The target is a LysR family transcriptional regulator from Burkholderiales.

Target sequence: MTTAPIPWHSRRYQRHGMLPQLVAFEAVVRLGSVTRAADALYMAQPTVSGHLRKLAEALGVRLFVMRGKHLVPTDAALALLTAANEVFDALDRCEQVLATLRGGTRADARLACRPDAIGAAGAA

Starting nanobody, numbered sequentially along its chain: EVQLQASGGGFVQPGGSLRLSCAASGYTLSLIDMGWFRQAPGKEREFVSAILASGGGTTYYADSVKGRFTISRDNSKNTVYLQMNSLRAEDTATYYCAPWFRRYYDDSGISYPYWGQGTQVTVSS

A model of the two together, with the target as the first chain:
Amino acid sequence: MTTAPIPWHSRRYQRHGMLPQLVAFEAVVRLGSVTRAADALYMAQPTVSGHLRKLAEALGVRLFVMRGKHLVPTDAALALLTAANEVFDALDRCEQVLATLRGGTRADARLACRPDAIGAAGAA
Amino acid sequence: EVQLQASGGGFVQPGGSLRLSCAASGYTLSLIDMGWFRQAPGKEREFVSAILASGGGTTYYADSVKGRFTISRDNSKNTVYLQMNSLRAEDTATYYCAPWFRRYYDDSGISYPYWGQGTQVTVSS
Repeated sequence: MTTAPIPWHSRRYQRHGMLPQLVAFEAVVRLGSVTRAADALYMAQPTVSGHLRKLAEALGVRLFVMRGKHLVPTDAALALLTAANEVFDALDRCEQVLATLRGGTRADARLACRPDAIGAAGAA
Repeated sequence: EVQLQASGGGFVQPGGSLRLSCAASGYTLSLIDMGWFRQAPGKEREFVSAILASGGGTTYYADSVKGRFTISRDNSKNTVYLQMNSLRAEDTATYYCAPWFRRYYDDSGISYPYWGQGTQVTVSS
């Protein structure tokens, strides 16, 4: 029935801080521990736990279950991980372009970005 | 409980071949970026190969195995494979399959055992 993806700004994904939630989520899957993820991300543990809880609530799925002493990702979590990686890849590609614009054309970029040539104040 | 299981290891002479399999219960591997990793005794786990769930199944290989190893996926069998040809003594290790974290490429940061025990590959004359 649904013929198109739900837009990024949709109700399910229109949560403030969705990107930090995905970052925390990926780290917990990769490291298997909220504590290790918090350390790796330079975040407090309650912040990481909060991100996971809000992400799961927004998506309407469980992302982890406990098996003994270990957090184990669910099927939904591993599917979400693939999507999170695609988001991060897109941001990485964008950063590569931005880095080139900042550095690889420095002389030309200064000329093109002079206030009288384009508007950082108005060009885009 | 254990969600990913590698199998197909064994003893083989240098120059020989082996095919490893990664099977899952409860997971649909076609939705997951998957990787092969290996760990020799006394060494850190290292990245071997990966296959994306998207992008037409793009594959990646560590330099040490390029041209000799081939990763593939059979979605009908919910299985990922690692075909290892031209095996060398330095390929001796326990091999594991696990979700691959593209941003960390060859990072061995996966520390929990939800990918099973692994399978031993021993290459010796």

Every structure described here, and every gain, loss or lack of change in binding, was computed rather than measured.

The first round tried L31E in the nanobody's CDR1, and it was predicted to diminish binding. The leucine's backbone had hydrogen-bonded to target T82, whereas the glutamate variant could not be placed reliably. Glutamate has the same backbone, so the trouble may have been its charged side chain.

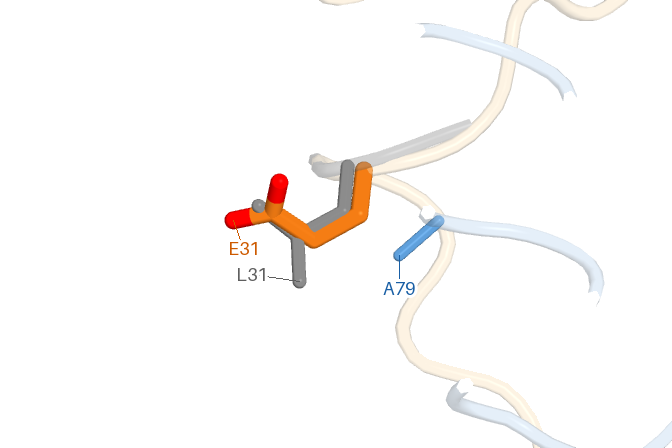
L31E beside target A79, with the old side chain in gray, the new in orange and the target residue in blue. Here and below, any dashes link polar atoms that lie close in one sampled model; the text goes by what most predictions agree on, which may be fewer bonds.

Next came G109E in CDR3, with a strongly positive predicted effect. The glycine had only grazed target R30 and the glutamate found no steady partner, so local contacts did not explain the gain. The nanobody shifted, and its T28 and L31 both reached target D75. G109E was carried forward.

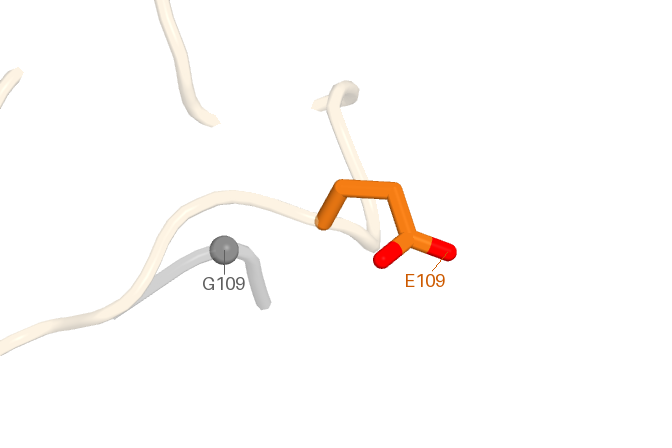
G109E, with the old binder laid onto the new pose and no target residue near enough to draw.

Adding D33S in CDR1 and F101Y in CDR3 was predicted to diminish binding. Position 33 brushed target T82 either way. F101, however, had rested against target V29, R30 and L81, while the tyrosine lay against N85 in a shifted pose. Its hydroxyl may have suited that largely nonpolar patch poorly.

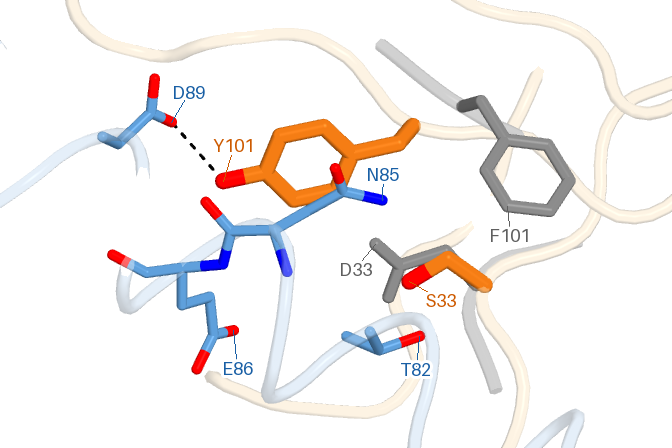
F101Y and D33S near target T82, N85, E86 and D89, with the old binder laid onto the new pose.

Y114F, in CDR3, left predicted binding about the same and was not kept. The tyrosine had hydrogen-bonded to the backbone of target V29. With the pose adjusted, phenylalanine leaned on that residue instead, suggesting that the ring could serve without its hydroxyl.

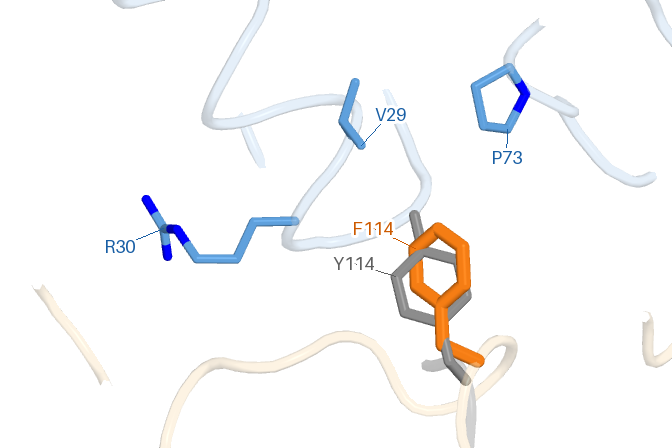
Y114F beside target V29, R30 and P73.

For G26D in CDR1 with R102T in CDR3, the predicted effect was strongly negative. The pose moved, and aspartate formed a salt bridge with target R67 where glycine had had no steady partner. Meanwhile, the long arginine that had reached target G119 gave way to a threonine that only skimmed N85. A new ion pair was evidently not enough.

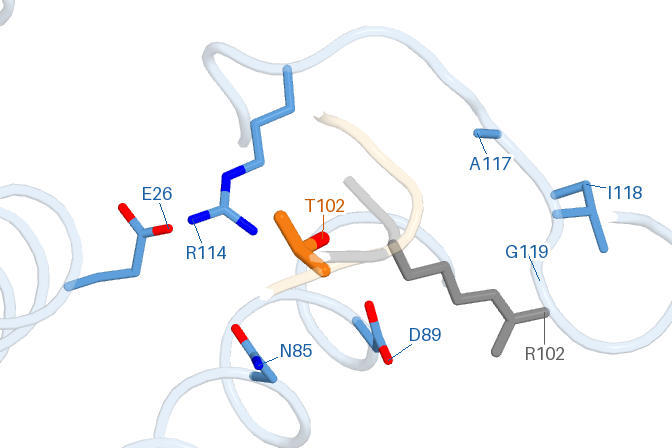
R102T among target N85, D89, A117, I118 and G119.

S54A in CDR2 and S111R in CDR3 were together predicted to diminish binding sharply. S54 had hydrogen-bonded to target E86, and S111 had lightly touched target R30 and L31. No dependable pose emerged. Losing the hydroxyl at 54 could have been responsible, as could bringing a positive charge near the target's arginines.

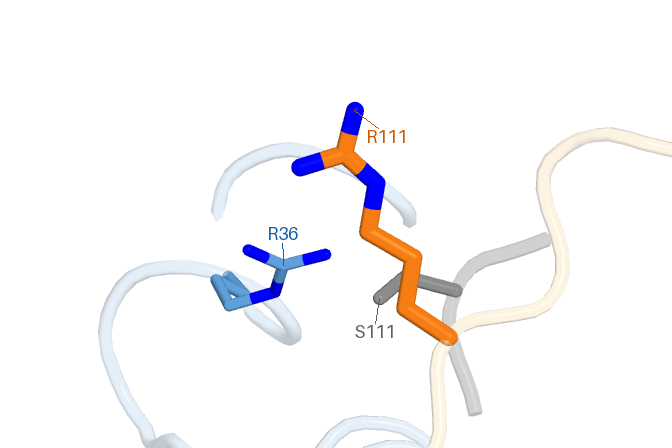
S111R near target R36, with the variant laid onto the earlier design's pose.

The round combining T28V in CDR1 with T59P in CDR2 had a strongly negative predicted effect. T28 had hydrogen-bonded to target D75, while T59 had scarcely met target A123. The variant's placement was uncertain. Valine lacks threonine's hydroxyl and proline restricts the backbone, so either might have done the damage.

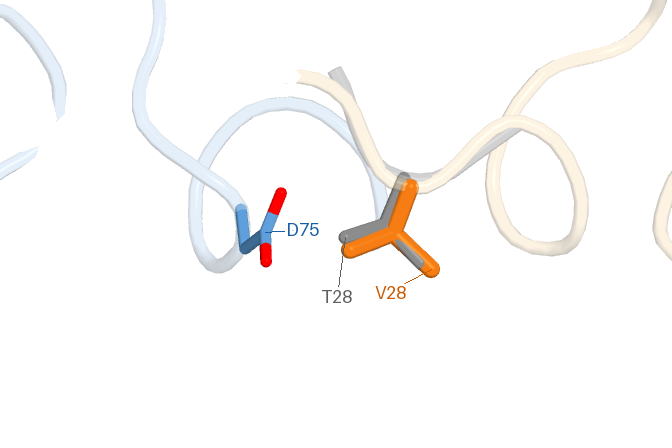
T28V near target D75, with the variant laid onto the earlier design's pose.

Y112E and P113Q, neighbors in CDR3, were predicted to boost binding greatly. Neither old residue had offered much contact. Now E112 formed a salt bridge with target R36, Q113 hydrogen-bonded to the backbone of target L71, and both lay against H70. The binder's backbone at 108 and 109 also bonded to target R36 and R30, respectively.

An acid and several backbone groups thus met a basic patch, which apparently outweighed losing the contacts of F101 with target L81 and Y104 with target E26. Both mutations joined G109E in the best design so far.

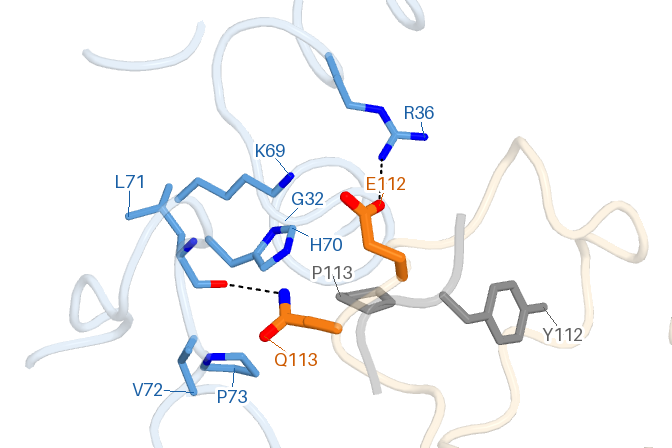
Y112E and P113Q near target R36, H70 and L71, with the old binder laid onto the new pose.

I32L in CDR1, paired with Y114P, was predicted to diminish binding severely. Isoleucine had nestled against target L78 and L81, which leucine hardly reached in the shifted pose. Proline gave up the tyrosine's hydrogen bond to target V29 and its packing against V29 and R30. Two patches loosened at once, so neither mutation could be singled out.

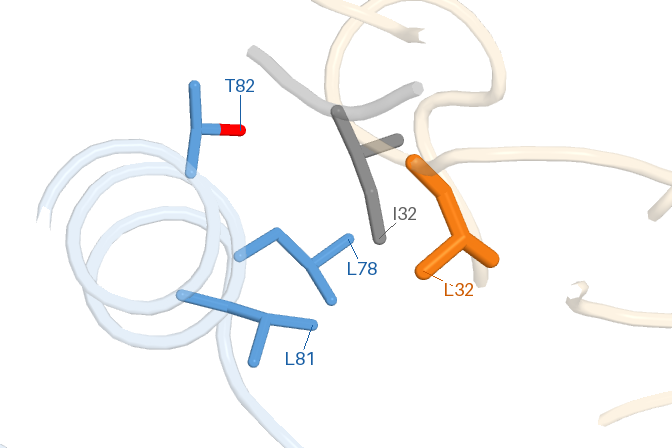
I32L beside target L78, L81 and T82.

With E109G and Q113L, the predicted effect was negative. The backbone bond from 109 switched from target R30 to R36. Leucine touched target V72 in place of glutamine's contacts with H70 and the L71 backbone, and binder E112 lost its salt bridge. A greasy contact seemed a poor substitute for that polar network, though the restored glycine may also have mattered.

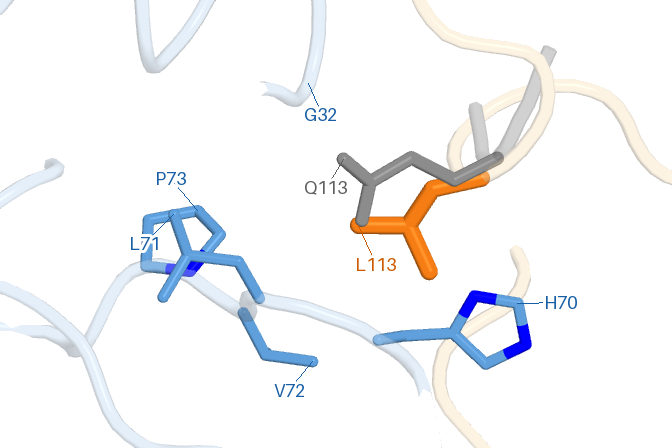
Q113L among target G32, H70, L71, V72 and P73.

F101L, tried alone, was predicted to diminish binding greatly. Phenylalanine had covered target V29 and R30, whereas leucine met R30 and L81. The pose shifted, and over in CDR1, binder L31 came away from target D75 and L78. Being hydrophobic was apparently insufficient at 101, where the broad, flat ring may have helped seat the whole nanobody.

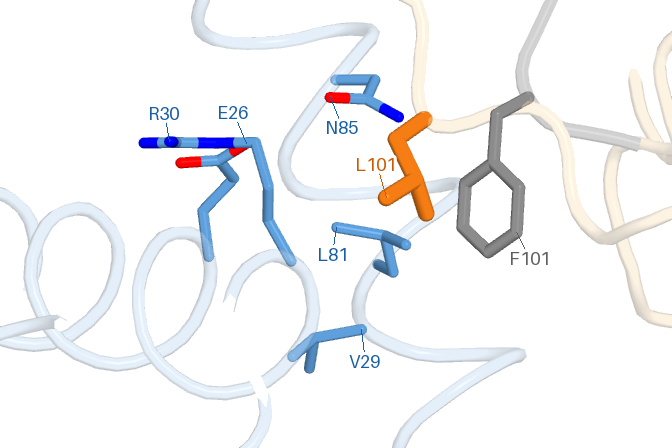
F101L among target E26, V29, R30, L81 and N85.

F101Y then returned alongside Y114E, with a strongly negative predicted effect. Both original rings had pressed against target V29 and R30, and the variant had no trustworthy pose. Adding a hydroxyl to one ring and replacing the other with a charge plausibly spoiled that shared packing.

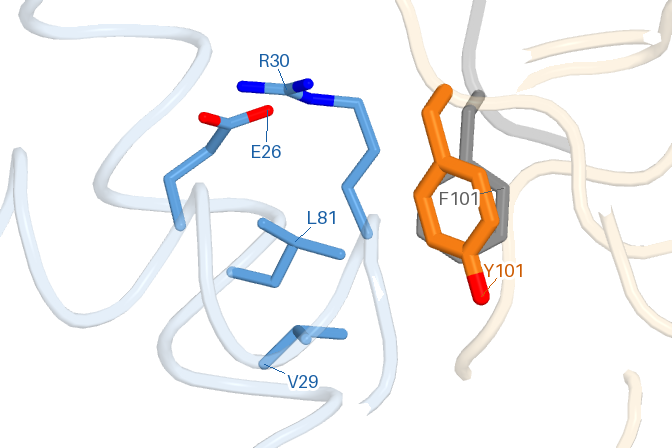
F101Y beside target E26, V29, R30 and L81.

Y27R in CDR1 with E109S was predicted to diminish binding. Tyrosine had spanned target V72, P73 and L78. Arginine kept L78 and hydrogen-bonded to the P73 backbone, but serine at 109 lost the backbone bond to target R30. Binder T28, I32 and S108 also lost contacts, so the cost may have been spread across the interface.

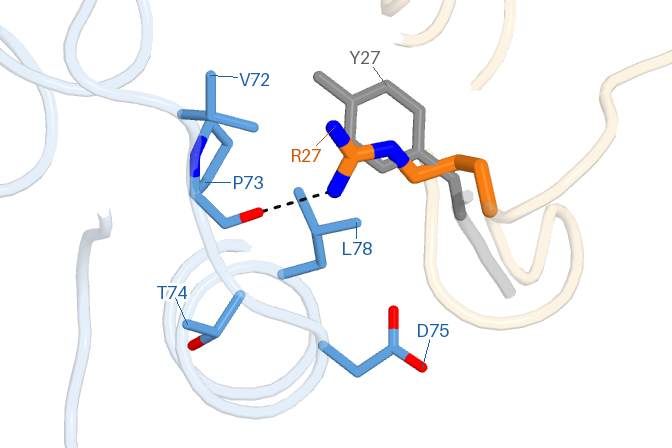
Y27R near target V72, P73, D75 and L78.

S54N made essentially no difference to predicted binding. Asparagine preserved serine's hydrogen bond to target E86 and added contact with T82, suggesting that either small polar side chain could do the job. The serine stayed.

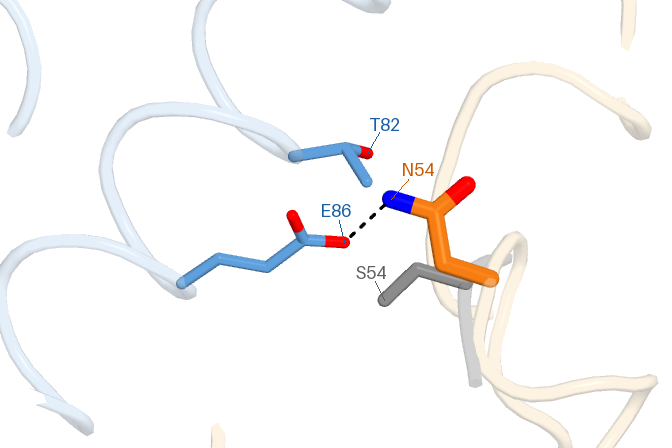
S54N beside target T82 and E86.

The next round combined E112D and Y114T, which were predicted to diminish binding steeply. Glutamate had paired with target R36 and touched H70, while tyrosine had engaged target V29 and R30. The variant could not be positioned with any certainty. Aspartate keeps the charge but may have been too short to reach, and threonine offers far less packing surface than a ring.

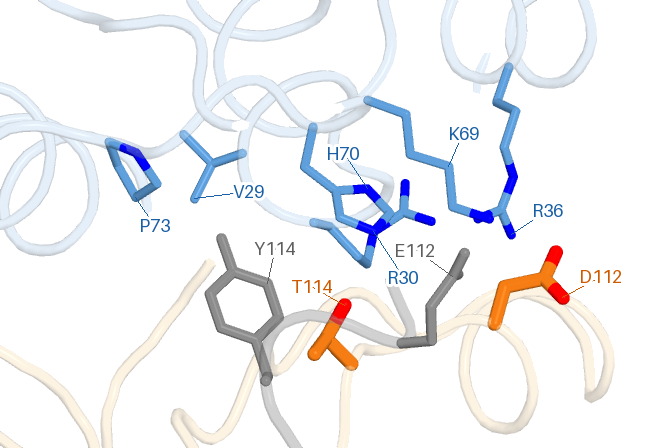
E112D and Y114T near target V29, R30, R36 and H70, with the variant laid onto the earlier design's pose.

For Y27L with Y105F in CDR3, the predicted effect was positive. Of tyrosine's partners, L27 retained only target L78, while F105 settled against target A117, where Y105 had made no lasting contact. As the pose shifted, binder V2 reached target V72 and Y104 regained target E26, although the earlier backbone bonds from binder 28, 108 and 109 were lost. Both new side chains met nonpolar partners, which may explain the gain, and both were carried forward.

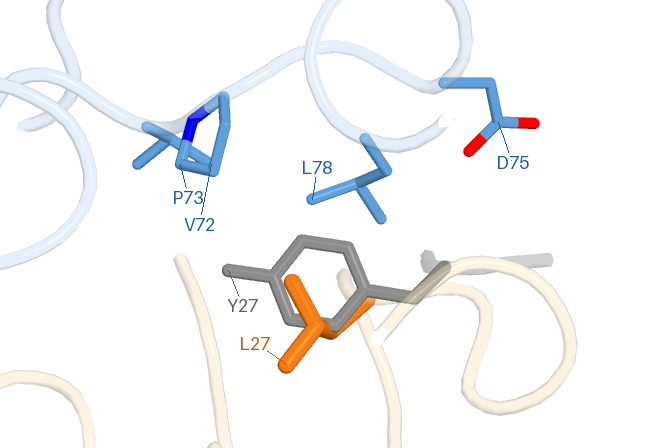
Y27L near target V72, P73, D75 and L78.

L27V, together with I110L in CDR3, had a strongly negative predicted effect. Position 27 still touched target L78 and position 110 still touched target R30, so the direct contacts did not explain the loss. Elsewhere, binder F101 regained target L81, but V2 left target V72 and E109 lost a backbone bond to target R36. Small changes in shape may have disturbed the neighboring residues.

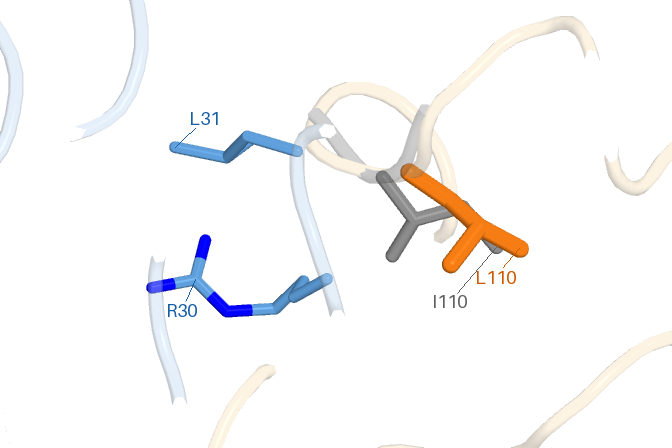
I110L beside target R30 and L31.

S111Q was predicted to diminish binding greatly. Glutamine kept serine's backbone bond to target R30 and its contact with target L31, and added a hydrogen bond to the V29 backbone and contact with G32. Its neighbors, however, let go: binder E109 of target R36, E112 of target H70, and Q113 of target L71. With arginine also having fared badly here, albeit in a pair, this position seemed to have room only for a small side chain.

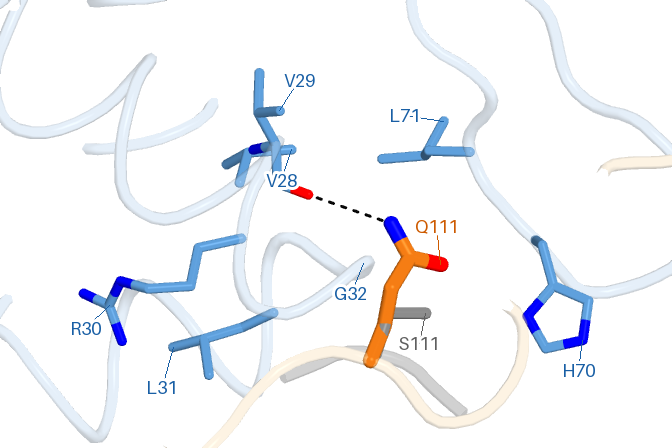
S111Q among target V29, R30, L31, G32, H70 and L71.

The best design overall carried Y27L, Y105F, G109E, Y112E and P113Q. It had a confidently modelled interface and was predicted to bind far better than the starting nanobody.

Final sequence: EVQLQASGGGFVQPGGSLRLSCAASGLTLSLIDMGWFRQAPGKEREFVSAILASGGGTTYYADSVKGRFTISRDNSKNTVYLQMNSLRAEDTATYYCAPWFRRYFDDSEISEQYWGQGTQVTVSS

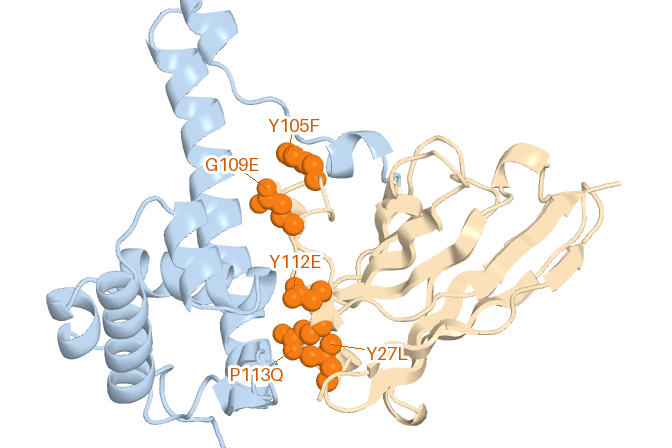
The final complex, with the target in pale blue, the binder in pale orange and the mutated side chains as orange spheres.

Against this target, the predictions favor a nonpolar core: phenylalanine at binder 101 and an aromatic ring at 114 by target V29 and R30, with binder L27, L31 and I32 over target L78, and F105 on target A117. Around it they favor polar partners, with glutamate at 112 for target R36, glutamine at 113 for the target L71 backbone, threonine at 28 for target D75, and serine or asparagine at 54 for target E86. Binder R102 and R103 pair with target D89 and D92, and Y104 bonds to target E26 and R30. Glutamate is preferred over glycine at 109, for no clear local reason.

The predictions argue against bulk at 111, an acid at 31 and leucine at 101. Less certainly, since these came in pairs, they disfavor a hydroxyl on the ring at 101, removing the ring at 114 and shortening the acid at 112. Even conservative swaps or added contacts can lower predicted binding when the surrounding contacts give way.